Side-chain edits in a minibinder against a Verrucomicrobiaceae lipocalin

The target, an apolipoprotein D and lipocalin family protein from Verrucomicrobiaceae, or possibly one domain of it: MKHPPLRTVSHVDLQRYMGDWYVFANIPYSLEKDKVGTLDRYALRPDGKLDNIFLFRRKTLDAPLEQWKGTAWIHNTETNAEWRVQFIWPFRVPYLIIDLDKDYQWSVVGYPNRKLAWVLSRKPALDDATYQEILQRLKEQGYDPAKLQKVPQNIH

The starting design, a minibinder of 85 residues in four helices: PKKMIEFLDGLLELAIKRAGDEEKGRKEVKEFVKSFEKVILSEENEPKIKEMIKIMLDLDEENDDTFELMDKVLNIYYDVKEKLQ

The predicted pose of the binder on its target:
Amino acid sequence: MKHPPLRTVSHVDLQRYMGDWYVFANIPYSLEKDKVGTLDRYALRPDGKLDNIFLFRRKTLDAPLEQWKGTAWIHNTETNAEWRVQFIWPFRVPYLIIDLDKDYQWSVVGYPNRKLAWVLSRKPALDDATYQEILQRLKEQGYDPAKLQKVPQNIH
Amino acid sequence: PKKMIEFLDGLLELAIKRAGDEEKGRKEVKEFVKSFEKVILSEENEPKIKEMIKIMLDLDEENDDTFELMDKVLNIYYDVKEKLQ
Repeated sequence: MKHPPLRTVSHVDLQRYMGDWYVFANIPYSLEKDKVGTLDRYALRPDGKLDNIFLFRRKTLDAPLEQWKGTAWIHNTETNAEWRVQFIWPFRVPYLIIDLDKDYQWSVVGYPNRKLAWVLSRKPALDDATYQEILQRLKEQGYDPAKLQKVPQNIH
Repeated sequence: PKKMIEFLDGLLELAIKRAGDEEKGRKEVKEFVKSFEKVILSEENEPKIKEMIKIMLDLDEENDDTFELMDKVLNIYYDVKEKLQ
């Protein structure tokens, strides 16, 4: 069953968006369910592509830090809010920035069929009032907010 | 080794079609094989390797849930990799 297109933000300043984003909450896919302290690091390349380093620890926050490298492309250069991300060839998955803080302190990434979402934050924490507002806007775009789970993060 | 050659031919055709360029497509397959070499050589895991490669070869980007298929492939990859340690 098709969903209407997710609405992205109207514009993303890519330079401001680069750097580290902790995964504060998500609707996890199976491999992400055993990962904690998760973080995505983005860097803009001279050729216009992006490096995406996914950093994580397995099961506990005191586990060794691991990383996995991916590549992203800007699919819609008018908004910069729709990417394609590849961690393993040949799978290029959509990455839709559907909500973004005016000061770039948090971001919400969606997936077209509403089975996946990520709430990203510059810090390993996010205040509850802001998180509840994010959940309401996700619900307005067809998500079930009860499916989002907070990811254990090192707040110290 | 003979079954792996047949799989590689299919993967190469896919890569060239997606890249629109033979040299770029060959590079993508080479990088894929390099990443999966230890997993691919495991005879005990041959059925899982066949499943993984079939998912890749049958990918229909227009009709399939690409993320779901990627997740399946990654689960197979890590399951086999852990068993090889």

The site centres on a hydrophobic target loop comprising Ile88, Trp89, Pro90 and Phe91. In the starting design, binder helices 1 and 2 surround Trp89, while helices 3 and 4 meet Phe91. Helix 4 and the loop before it extend to a neighbouring target surface that includes Ser30, Leu31, Val93, Tyr111 and Asn113. All structures and binding outcomes here are predictions, with no measured affinities behind them. Each variant is made from, and compared with, the best design so far, called the parent.

The first variant carries I55E, and predicted affinity falls. Binder Ile55, in helix 3, lies against target Phe91, whereas the glutamate variant cannot be placed reliably on the target. Burying a carboxylate beside an aromatic ring is probably too costly.

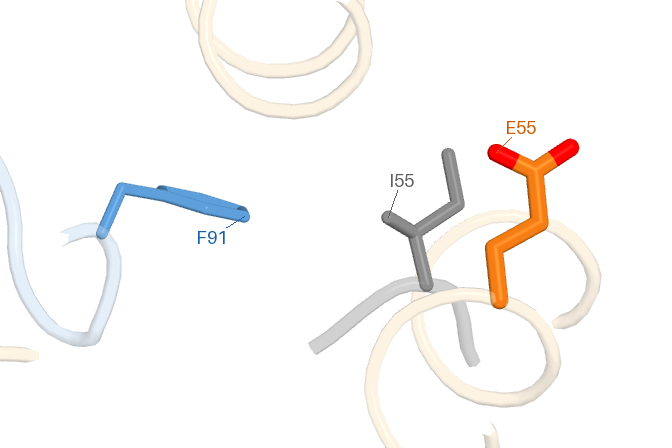
I55E beside target Phe91, with the old side chain in gray, the new one in orange and target residues in blue. Only one of the repeated predictions is pictured each time, with dashes for its possible hydrogen bonds; the text goes by what most predictions agree on, which may be fewer bonds.

With V73W, in helix 4, the modelled interface improves greatly. Valine reaches only target Phe91, but tryptophan spans both Phe91 and Ile88, plausibly covering more of the hydrophobic loop. Binder Glu68 also gains a salt bridge to target Lys115, and Thr66 a backbone hydrogen bond to target Tyr111. This variant becomes the parent.

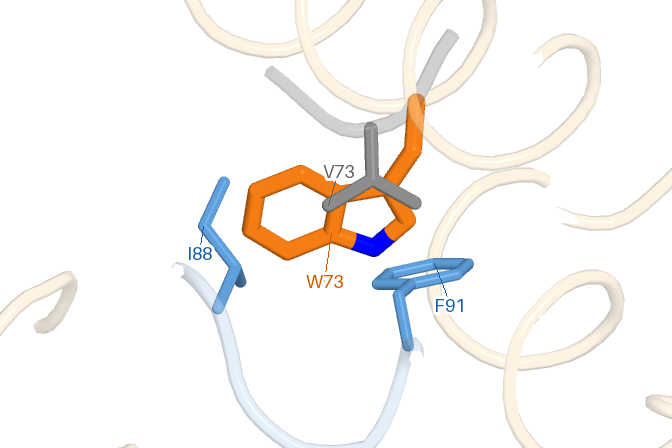
V73W with target Ile88 and Phe91.

The loop edit E61D leaves predicted affinity essentially unchanged. Glutamate only grazes target Arg92, and the shorter aspartate has no persistent partner, so there seems little to lose. Binder Glu68 trades its salt bridge for hydrogen bonds to target Tyr111 and Asn113. The edit is not kept.

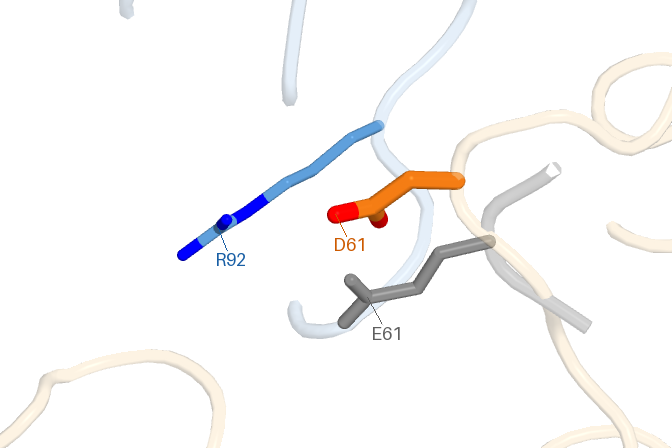
E61D near target Arg92.

When A15Y, M56L and D65R are combined, predicted affinity decreases sharply. In the parent, binder Ala15 of helix 1 touches target Trp89, Met56 of helix 3 lies along Trp89, Pro90 and Phe91, and loop residue Asp65 hydrogen-bonds to Asn113. The variant has no dependable binding geometry. Crowding by tyrosine, a poorer fit of branched leucine or the charge reversal could each be responsible.

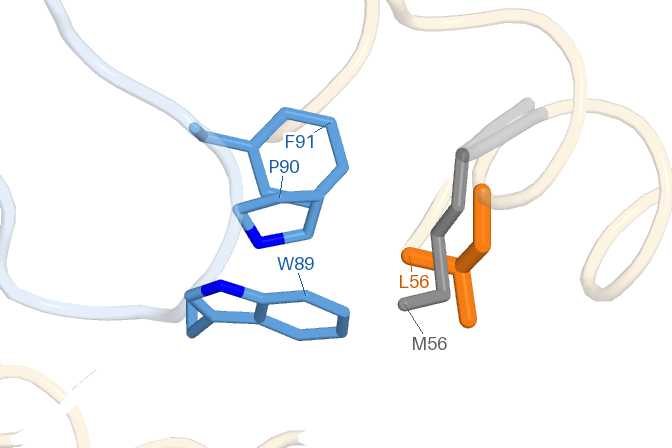
M56L with target Trp89, Pro90 and Phe91.

D65V makes no appreciable difference to the modelled interaction. The hydrogen bond from aspartate to target Asn113 disappears, and valine merely brushes Tyr111. Binder Glu68 leaves target Lys115 and bonds to Asn113, which may compensate. The parent is retained, although its aspartate appears dispensable.

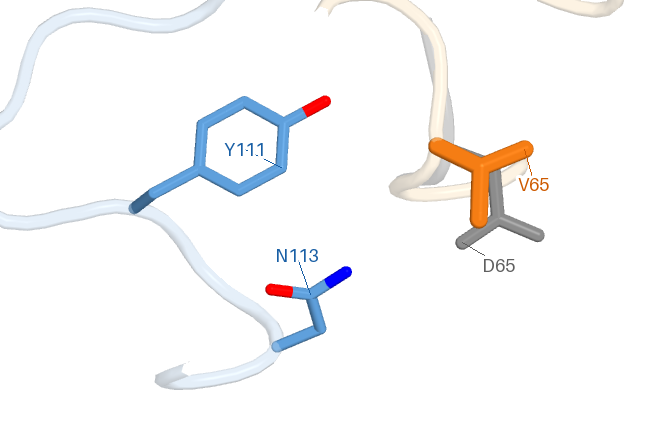
D65V with target Tyr111 and Asn113.

The next variant combines L14Q, L69K and D71P, and the modelled interface deteriorates. Glutamine at binder position 14 loses most of leucine's contact with target Pro90, while position 69 stays marginal to Phe91. Asp71 hydrogen-bonds to target Ser30 and the backbone of Leu31. Proline gives up both bonds and may distort helix 4, although its effect is not isolated.

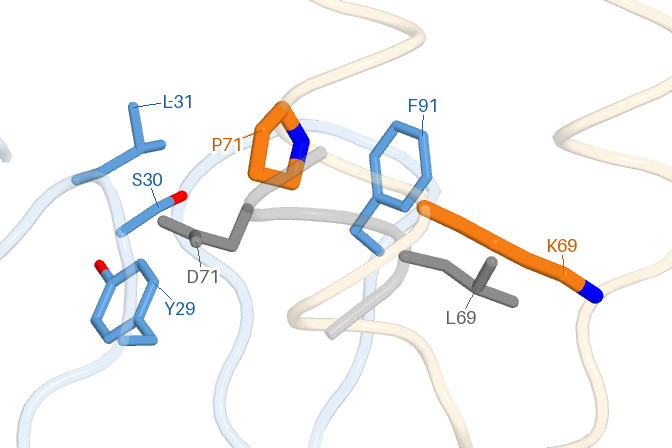
D71P and L69K with target Tyr29, Ser30, Leu31 and Phe91.

For T66N, D71E and W73V together, the modelled interaction gets weaker. Binder Thr66 rests on target Phe91 and bonds through its backbone to Tyr111, whereas asparagine only skims them. Glu71 exchanges aspartate's hydrogen bonds for a salt bridge to target Lys35. Val73 still reaches Ile88 and Phe91, but binder Ile55 and Met56 lose contact with Phe91. Looser packing around that ring may explain the result, which cannot be assigned to one edit.

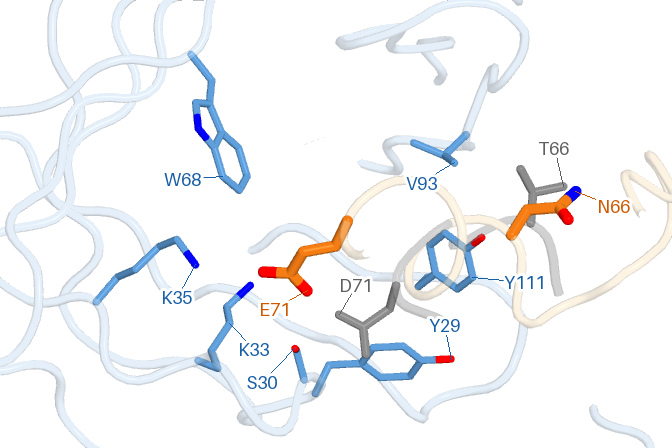
D71E and T66N with target Tyr29, Ser30, Lys33, Lys35, Trp68, Val93 and Tyr111.

After F67Y, predicted affinity stays about level. Binder Phe67, in helix 4, sits among target Tyr29, Val93, Tyr111, Leu116 and Trp118. Tyrosine keeps all but Trp118 and adds a hydrogen bond to target Glu32, which perhaps only repays the cost of removing water from the hydroxyl. Phenylalanine is retained.

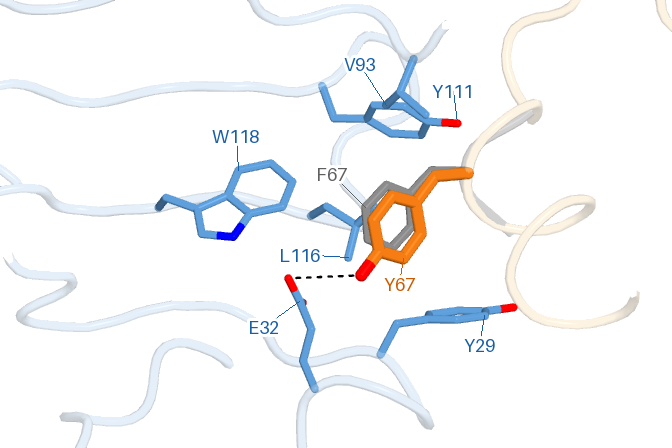
F67Y among target Tyr29, Glu32, Val93, Tyr111, Leu116 and Trp118.

With R18M, in helix 1, predicted affinity rises. Arginine hydrogen-bonds to the backbone of target Pro90 but also brings its positive charge close to target Arg92. Methionine lies against Trp89 instead, and the binder shifts. Binder Ala15 now forms a backbone hydrogen bond with Trp89, and Ala19 meets target Gln86 and Phe87. Relief of repulsion and the new fit of helix 1 seem to outweigh the lost contacts. This variant becomes the parent.

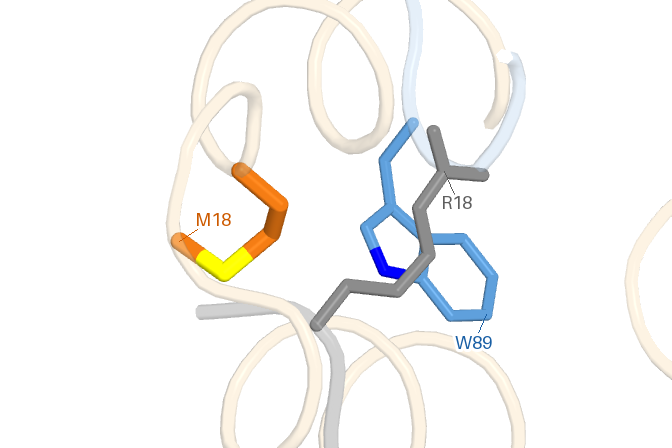
R18M beside target Trp89, with the old binder laid onto the new pose.

Introducing I55T, D65E and M70R makes the modelled interaction much weaker. In the parent, binder Ile55 and Met70 both contact target Phe91, Met70 also touches Val93, and Asp65 hydrogen-bonds to Tyr111 and Asn113. No credible placement emerges for the variant. Putting polar and charged groups against Phe91 is a likely cause, consistent with I55E, but the edits are not separated.

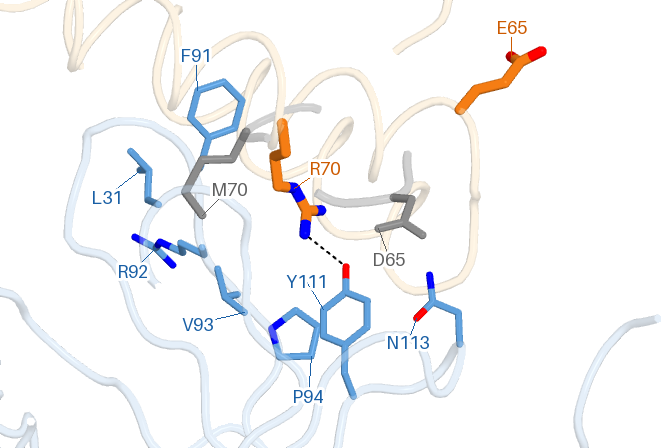
M70R and D65E with target Leu31, Phe91, Arg92, Val93, Pro94, Tyr111 and Asn113.

On its own, D71E has a neutral effect on predicted affinity. Either acid hydrogen-bonds to target Ser30, so this position in helix 4 appears to tolerate the extra length. The edit is not carried forward.

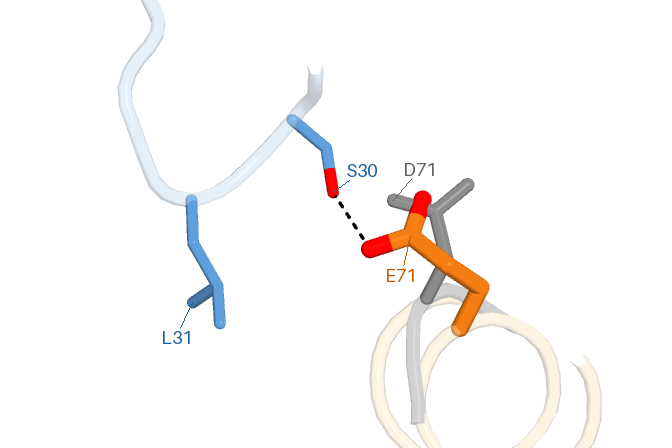
D71E with target Ser30 and Leu31.

When T66N is made alone, the modelled interface deteriorates. Threonine sits against target Phe91, Arg92 and Val93, while asparagine, which lacks its methyl group, makes only glancing contacts. The binder also moves, losing the Ala15 backbone bond and the Ala19 contacts gained with R18M. In this setting, position 66 seems to help hold the whole arrangement.

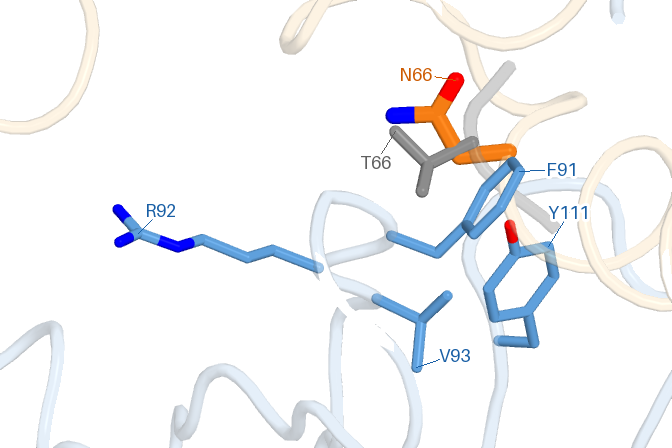
T66N with target Phe91, Arg92, Val93 and Tyr111.

L57F, in helix 3, lowers predicted affinity. Leucine contacts target Trp89, but phenylalanine finds no lasting partner. The binder again shifts and loses the same Ala15 and Ala19 interactions, suggesting that the larger ring fits this arrangement poorly. The parent stands.

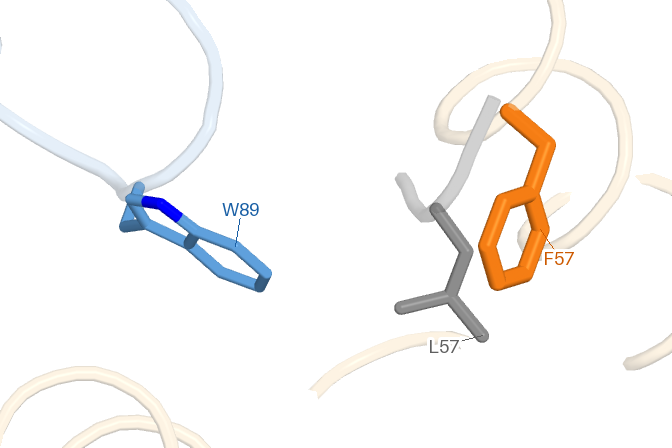
L57F near target Trp89.

With D21F, T66N and L69S together, predicted affinity increases. Binder Asn66 now lies against target Phe91 and Arg92, and bonds to the Arg92 backbone through both its own backbone and its side chain. Ser69 contacts Phe91, which leucine scarcely reached. Position 21, in helix 1, remains peripheral, with aspartate grazing target Gln86 and Trp89 and phenylalanine grazing Lys69. Binder Leu12 and Ala15 also gain contact with target Ile88.

Because T66N alone is unfavourable in the same parent, the gain must involve at least one of the other edits. The smaller serine may let the binder's loop settle closer, but no variant tests this. All three edits are carried forward.

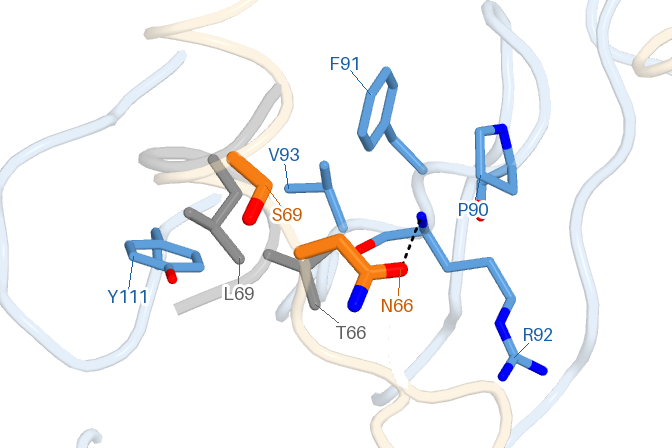
T66N and L69S with target Pro90, Phe91, Arg92, Val93 and Tyr111.

Combining A19N, N66V and W73V weakens the modelled interaction. Binder Ala19 nestles against target Gln86 through Trp89 and bonds through its backbone to Thr71. Asparagine keeps only Gln86 and Phe87, adding a bond to the Phe87 backbone. Val66 retains nearby packing but lacks the bonds to Arg92, bonding through its backbone to Tyr111 instead. Val73, like binder Leu12 and Ala15, loses contact with target Ile88. Uncovering Ile88 may contribute, though no single edit can be blamed.

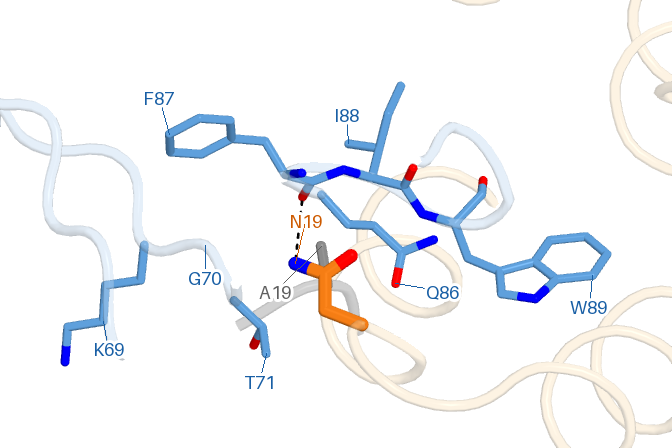
A19N with target Lys69, Gly70, Thr71, Gln86, Phe87, Ile88 and Trp89.

The best design overall carries R18M, D21F, T66N, L69S and V73W. Its interface is modelled with confidence, and its predicted affinity is far above that of the starting design.

Its sequence is: PKKMIEFLDGLLELAIKMAGFEEKGRKEVKEFVKSFEKVILSEENEPKIKEMIKIMLDLDEENDDNFESMDKWLNIYYDVKEKLQ

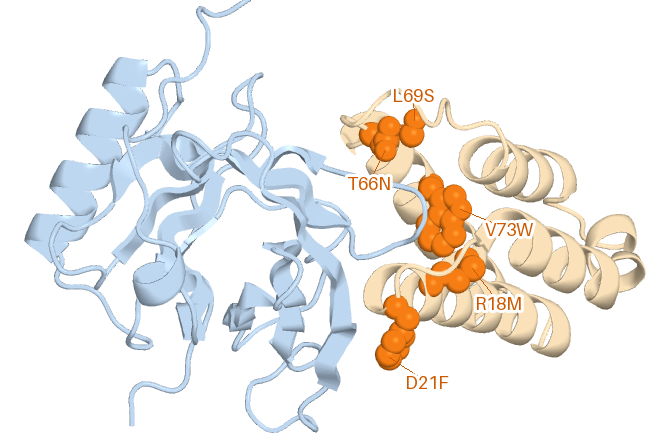
The final complex, with the target in pale blue, the binder in pale orange and side chains that differ from the start as orange spheres.

The predictions favor a binder that encloses the target loop from Ile88 to Phe91 in largely nonpolar side chains. On the binder, this means tryptophan at 73 to span target Ile88 and Phe91, with Ile55, Leu59 and Met70 around Phe91, and Met18 and Met56 against Trp89. Small residues at binder positions 15 and 19 accompany the close backbone approach of helix 1, although they are only replaced in combinations. An aromatic ring at 67, either phenylalanine or tyrosine, suits the patch formed by target Val93, Tyr111 and Leu116.

Polar positions appear more forgiving in the models. Binder position 71 accepts either acid opposite target Ser30, and conservative change at 61 or valine at 65 matters little. Asparagine at 66 can bond to the target Arg92 backbone, but is favored only in the company of Phe21 and Ser69. The predictions argue against an acid at binder position 55, arginine at 18 near target Arg92, and phenylalanine at 57, and, less directly, against arginine at 70 or proline at 71.